A nanobody against a DUF6647 family protein from Microvirga

The nanobody covers a mostly helical patch on a DUF6647 family protein from Microvirga, where a phenylalanine and a methionine offer a hydrophobic surface bordered by polar side chains and loops. All structures and outcomes here come from computation, and none has been measured.

Target sequence: MDGEWINEVTQFVAEETRSQVPEVCVRSAPAEVLNALVPSAVARKSHGETLAAVYVAATREILMVQDLNPATPLARSYLAHELVHAQQFGRGAHERASCLGALEGEAYNVQALYLHTRTSNNDGDAFIFQVLGMFQSACGYAN

Starting nanobody, numbered sequentially along the chain: QVQLQESGGGLVQAGGSLRLSCAASGNTSRILIIGWYRQAPGKEREFVAAISRGGSTEYADSVKGRFTISRDNAKNTVYLQMNSLKPEDTAVYYCASGDLGYWGQGTQVTVSS

Predicted starting complex, target first:
């Protein structure tokens, strides 16, 4: 994969979170491969979004769906989301969290901010991502 | 630093209306969304409504059609108009930034039957 866009997104995530981003391998994969890695009921509850990326902790990989165009801010925002999961996994946050939805909330907020800063003030996708983060972070859904 | 200040809570009879306000001050340039949560005694906090800087809105199913979120950009203030109030709407209402880094102190809403 061309490293320049990956480095740009990685630097944004590190600066926004004030934390180092772990080294990960970013690869493309067909949607069927990504869907097999995530429970489909959870994926279908997002606001019409197909599964665009996933962090695989066992292999330290991020899989991006192969028909994303990495030149677009939207595609890069999905990488930002998964880089936050890599940070969370690297610091053991998944084992210490009292609310797993807060981990998704963090990832969605960084994704939304990336997209908002790289696009116009018309905030449709960034709004959807941040609202998903607010809903998930309420923890009432997971409890 | 951002400060969020709620106002407008109170006691109201079922079927009545209240309007809550959330005034934002400080360095609000990074606040994309302001929203409302509520928490009743002994219950978990729940999402109520959110509005973006550009005016996009979202509501929890339990309040859709009864509550309206709006904003006045000149006053840097977000409003929650609550109509057709029910006793189950009784809670402390909090405004919060979308990243959940800033919260107001809460304002009590009590709906009597």
């Amino acid at each position: 994969m061309d490293g320049e866009w990956i480095n740009e997104v990685t630097q944004f995530v590190a600066e926004e979170t004030r934390s180092q981003v772990p080294e990960v391998c970013v690869r493309s994969a067909p949607a069927e491969v990504l869907n097999a890695l995530v429970p489909s009921a959870v994926a279908r509850k997002s606001h019409g979004e197909t599964l665009a990326a996933v962090y695989v902790a066992a292999t330290r990989e991020i899989l991006m769906v192969q028909d994303l165009n990495p030149a677009t801010p939207l595609a890069r925002s999905y990488l930002a989301h998964e880089l936050v999961h890599a940070q969370q996994f690297g610091r053991g946050a998944h084992e210490r969290a009292s609310c797993l939805g807060a981990l998704e909330g963090e990832a969605y907020n960084v994704q939304a901010l990336y997209l908002h800063t790289r696009t116009s003030n018309n905030d449709g996708d960034a709004f959807i991502f941040q609202v998903l983060g607010m809903f998930q972070s309420a923890c009432g859904y997971a409890n | 630093q951002v400060q969020l200040q709620e106002s407008g809570g109170g006691l109201v009879q079922a079927g009545g209306s209240l309007r809550l306000s959330c005034a934002a001050s400080g360095n609000t340039s990074r606040i994309l969304i302001i929203g409302w949560y509520r928490q009743a005694p002994g219950k978990e906090r729940e999402f109520v409504a959110a509005i973006s800087r550009g005016g996009s809105t979202e509501y929890a199913d339990s309040v859709k059609g009864r509550f309206t979120i709006s904003r006045d950009n000149a006053k840097n203030t977000v409003y929650l108009q609550m109509n057709s109030l029910k006793p189950e709407d009784t809670a402390v209402y909090y405004c919060a930034s979308g990243d959940l880094g800033y919260w107001g102190q809460g304002t009590q809403v009590t709906v009597s039957s």

At the start, the binder's Ile33 in CDR1 and Ser52, Ser56 and Glu58 in CDR2 gather around target Phe127. Its framework residues Tyr37 and Phe47, with Ala50 of CDR2, meet target Met134. Binder Arg30 forms a salt bridge with target Glu16.

The first candidate combines G35W in CDR1 with S56L in CDR2, and the pair lowers predicted affinity. Gly35 only grazes target Met134, while Ser56 rests on target Phe127. The variant cannot be placed reliably on the target, so crowding by the larger side chains is only a guess.

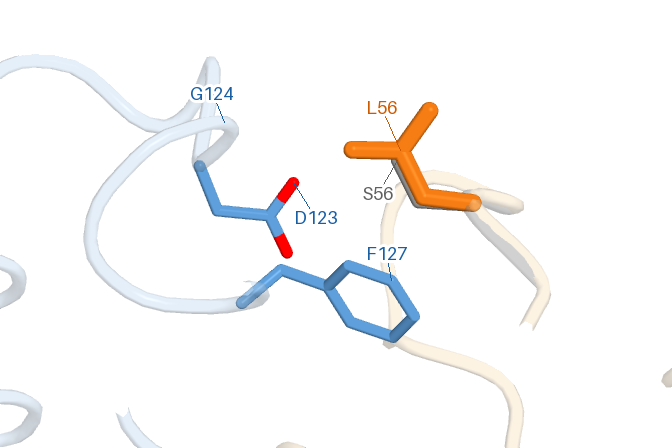
S56L laid onto the earlier design's pose near target Asp123, Gly124 and Phe127, with the old side chain gray, the new one orange and target residues blue. Throughout, dashed lines are the polar contacts of just the one model drawn; the text follows the consensus of the predictions, so the two can differ.

S56K with G98I in CDR3, compared with the starting design, is predicted to reduce affinity. Lysine brings a charge to a position beside target Phe127, and isoleucine adds bulk where glycine skims target Asn109, Gln130 and Met134. No dependable binding mode emerges, and either replacement could be responsible.

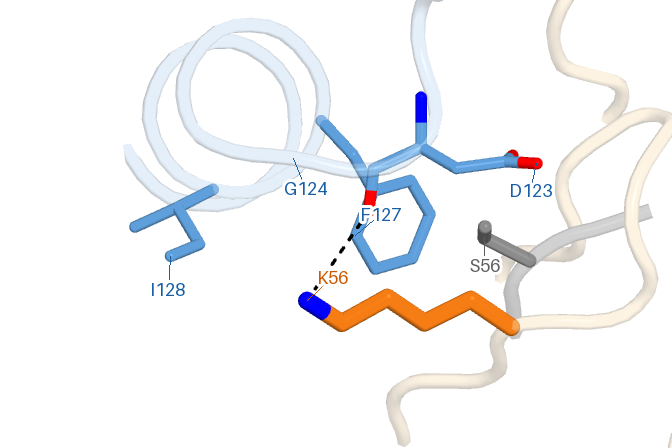
S56K with target Asp123, Gly124, Phe127 and Ile128.

In the S52D and S56A variant, the binder's modelled hold is weaker. Both serines lie against target Phe127, and Ser52 hydrogen-bonds to target Asp123. An aspartate might repel that carboxylate, though the new geometry is too uncertain to tell.

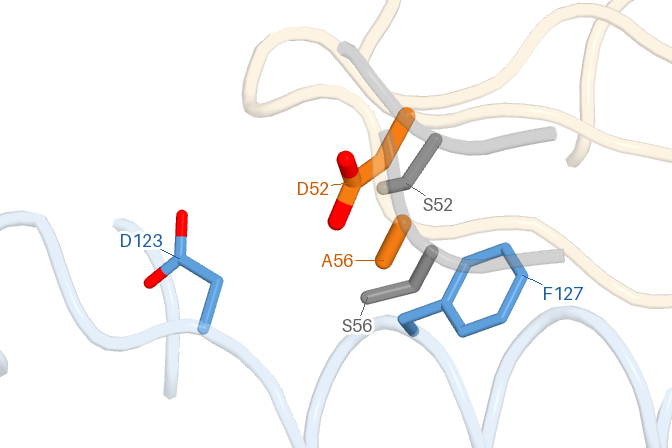
S52D and S56A with target Asp123 and Phe127.

L100H, in CDR3, is a predicted loss for binding. Leucine leans on target Ser137, whereas with histidine the complex has no convincing arrangement. A flat, polar ring may fit here less well than an aliphatic side chain.

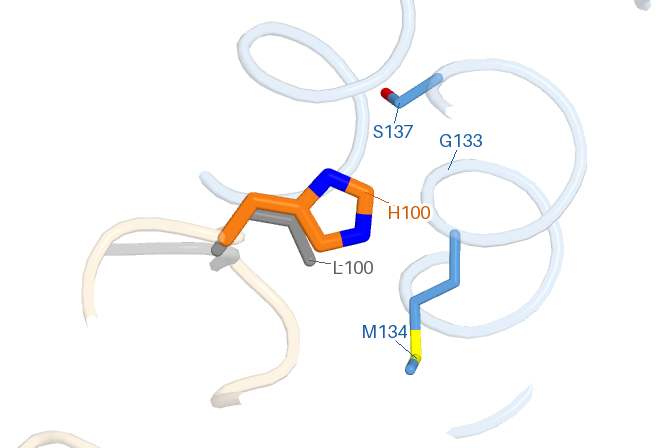
L100H with target Gly133, Met134 and Ser137.

With G35S and G98A, the binder likely ranks below the starting design. Both glycines brush target Met134, so there may be little room for side chains at both. The variant's placement is unreliable, and the two effects cannot be separated.

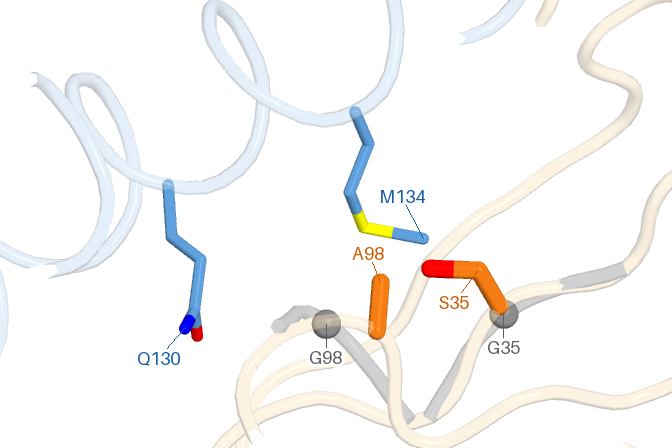
G98A and G35S laid onto the earlier design's pose, with target Gln130 and Met134.

I33T, in CDR1, seems to help predicted binding greatly. Isoleucine packs against target Phe127 and Gln130; threonine keeps the ring contact and hydrogen-bonds to the glutamine. Binder Ala50 also comes into contact with Phe127. Threonine probably suits this mixed surface because it remains branched while offering the amide a polar partner. This becomes the best design so far, and Thr33 is carried forward.

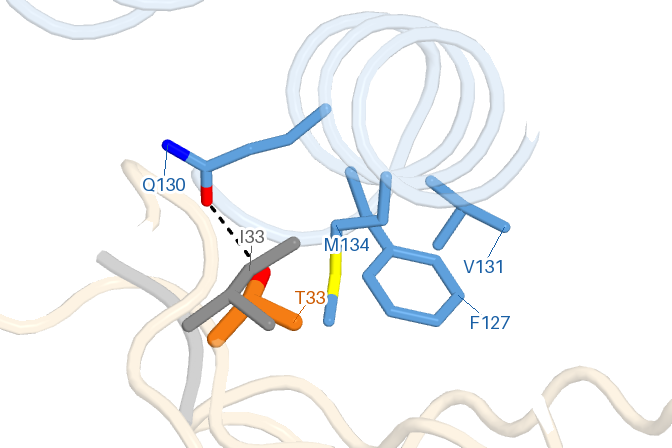
I33T with target Phe127, Gln130, Val131 and Met134.

Putting G98R into this binder lowers its computed affinity. Where glycine makes only glancing contacts, arginine lies along target Met134 and hydrogen-bonds to the backbone of target Gly105. These added contacts do not explain the loss, although confining a long, charged side chain may cost more than they return.

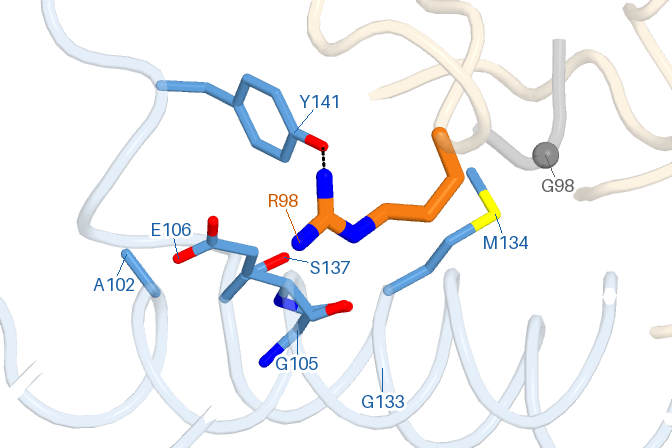
G98R with target Ala102, Gly105, Glu106, Gly133, Met134, Ser137 and Tyr141.

G98S, compared with the best design so far, is predicted to roughly preserve affinity. Serine sits more fully against target Gln130 and Met134, while binder Ala50 loses touch with target Phe127. A small side chain appears tolerable but brings no net benefit, so Gly98 stays.

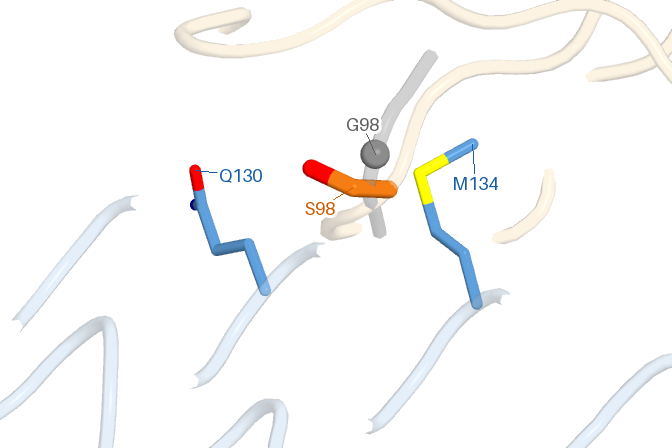
G98S with target Gln130 and Met134.

In the S52G variant, the binder's expected hold is about unchanged. The hydrogen bond to target Asp123 disappears, glycine scarcely reaches target Phe127, and binder Ala50 leaves that ring. The serine hydroxyl thus seems dispensable in this setting, but with nothing gained, Ser52 is kept.

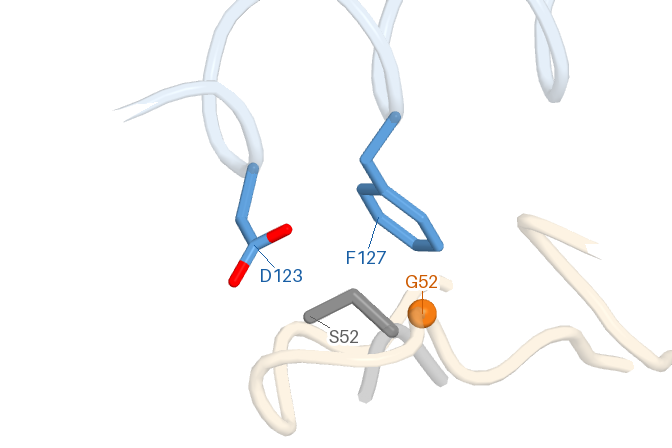
S52G with target Asp123 and Phe127.

S52Y is a loss for predicted binding. Tyrosine trades the hydrogen bond to target Asp123 for one to target His116, and spreads over the target's Asp123, Ala126 and Phe127. In the framework, binder Arg45 loses its contact with target Tyr141, suggesting that the large ring shifts how the nanobody sits.

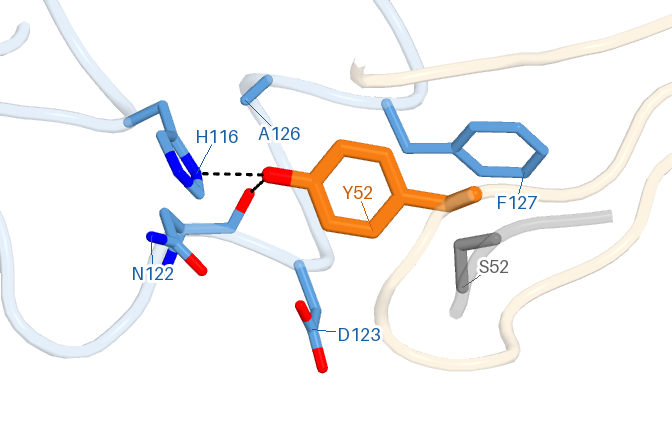
S52Y with target His116, Asn122, Asp123, Ala126 and Phe127.

With L32F in CDR1 and G101R in CDR3, the binder is predicted to rank above the best design so far. In the Thr33 design, Leu32 rests on target Gln130; phenylalanine keeps that contact and extends across target Ala112, His116, Asn122 and Ala126. Neither glycine nor arginine at 101 touches the target consistently. The ring's broad packing is the likelier explanation, though neither replacement is tested alone. Both are carried forward.

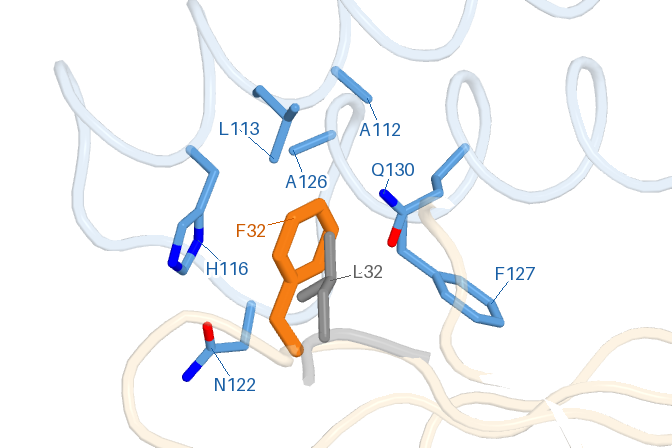
L32F with target Ala112, Leu113, His116, Asn122, Ala126, Phe127 and Gln130.

F32L together with G54R in CDR2 seems to hurt modelled binding. Leucine picks up target Leu113 but gives up Asn122 and Ala126. Arg54 makes a salt bridge with target Asp123 in place of the glycine's backbone hydrogen bond. The binder also loses the Ser52 bond to Asp123, the Phe47 contact with target Val131 and the Arg53 contact with target Asn122. The salt bridge apparently cannot offset these combined losses.

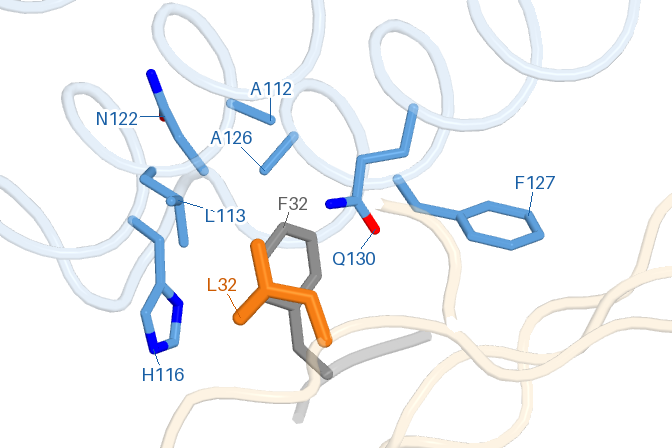
F32L with target Ala112, Leu113, His116, Asn122, Ala126, Phe127 and Gln130.

Introducing S56P lowers the binder's predicted affinity. Serine touches target Asp123 and Phe127, and proline retains only the latter. Binder Gly54 loses its backbone bond to Asp123, while binder Arg53 and Phe47 part from target Asn122 and Val131, respectively. Proline's constrained backbone may reshape the CDR2 turn.

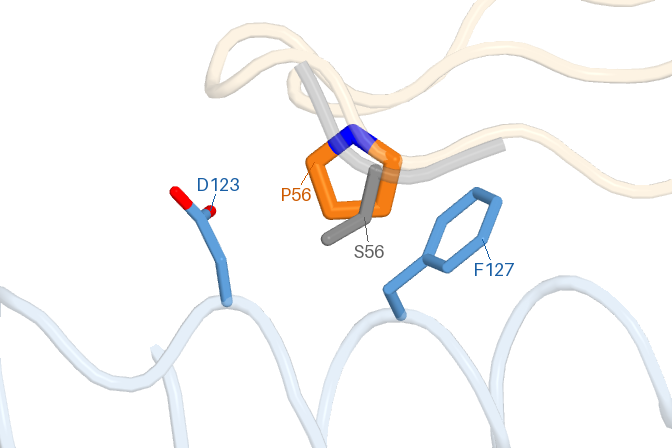
S56P with target Asp123 and Phe127.

S52T with R53N, set against the best design so far, is expected to reduce affinity. Threonine preserves serine's contacts with target Asp123 and Phe127, but the shorter asparagine does not keep arginine's contact with target Asn122. Binder Gly54 also loses its bond to Asp123, and binder Glu58 comes off target Ile128. Either replacement could be unsettling CDR2.

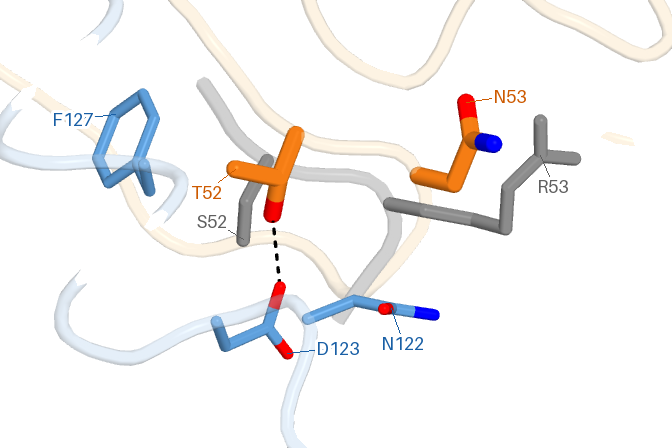
S52T and R53N with target Asn122, Asp123 and Phe127.

In the G98E and R101H variant, the computed hold on the target is weaker. Glutamate presses against target Gln130, which glycine only grazes, and position 101 still has no lasting target contact. Binder Phe32 meanwhile loses its packing against target Ala112, Ala126 and Gln130. The glutamate may displace the ring, though a contribution from R101H cannot be excluded.

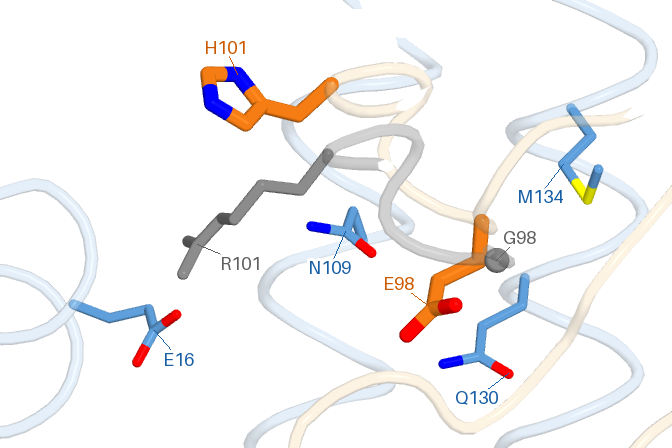
G98E and R101H with target Glu16, Asn109, Gln130 and Met134.

The best design overall carries I33T, L32F and G101R. It is predicted to bind far better than the starting nanobody, with moderate confidence in the modelled interface.

Final sequence: QVQLQESGGGLVQAGGSLRLSCAASGNTSRIFTIGWYRQAPGKEREFVAAISRGGSTEYADSVKGRFTISRDNAKNTVYLQMNSLKPEDTAVYYCASGDLRYWGQGTQVTVSS

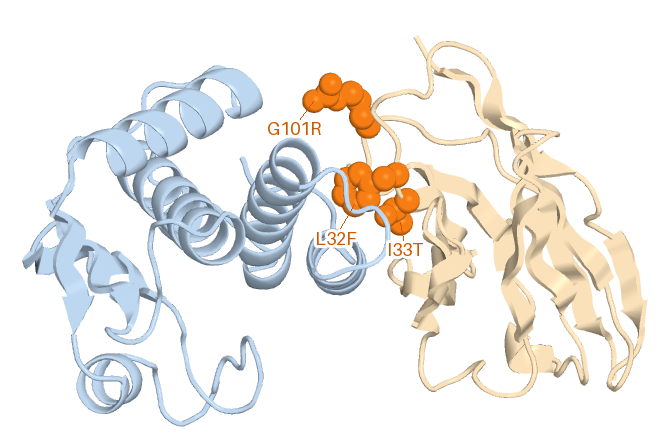
The final complex, with the target pale blue, the binder pale orange and side chains that differ from the start as orange spheres.

The predictions favor a binder that covers target Phe127 and Met134 while satisfying the polar groups around them. The clearest preference is for threonine at binder position 33, which packs against Phe127 and hydrogen-bonds to target Gln130. Beside it, phenylalanine at 32, favored in company with Arg101, spans the surface around target His116 and Ala126. The binder's aromatic Tyr37 and Phe47 and aliphatic Leu100 cover Met134, and its Arg30 pairs with target Glu16. In CDR2, small residues at 52, 54 and 56 fit around target Asp123, while Arg53 reaches target Asn122 and Glu58 lies over target Phe127, Ile128 and Val131.

Glycine or serine suits binder positions 52 and 98. The replacements to avoid are tyrosine at 52, proline at 56, arginine at 98 and histidine at 100; the case against enlarging Gly35, or placing isoleucine or glutamate at 98, rests only on paired changes. On this surface, a new hydrogen bond or salt bridge is no assurance of better predicted binding, particularly when neighboring contacts are lost along the way.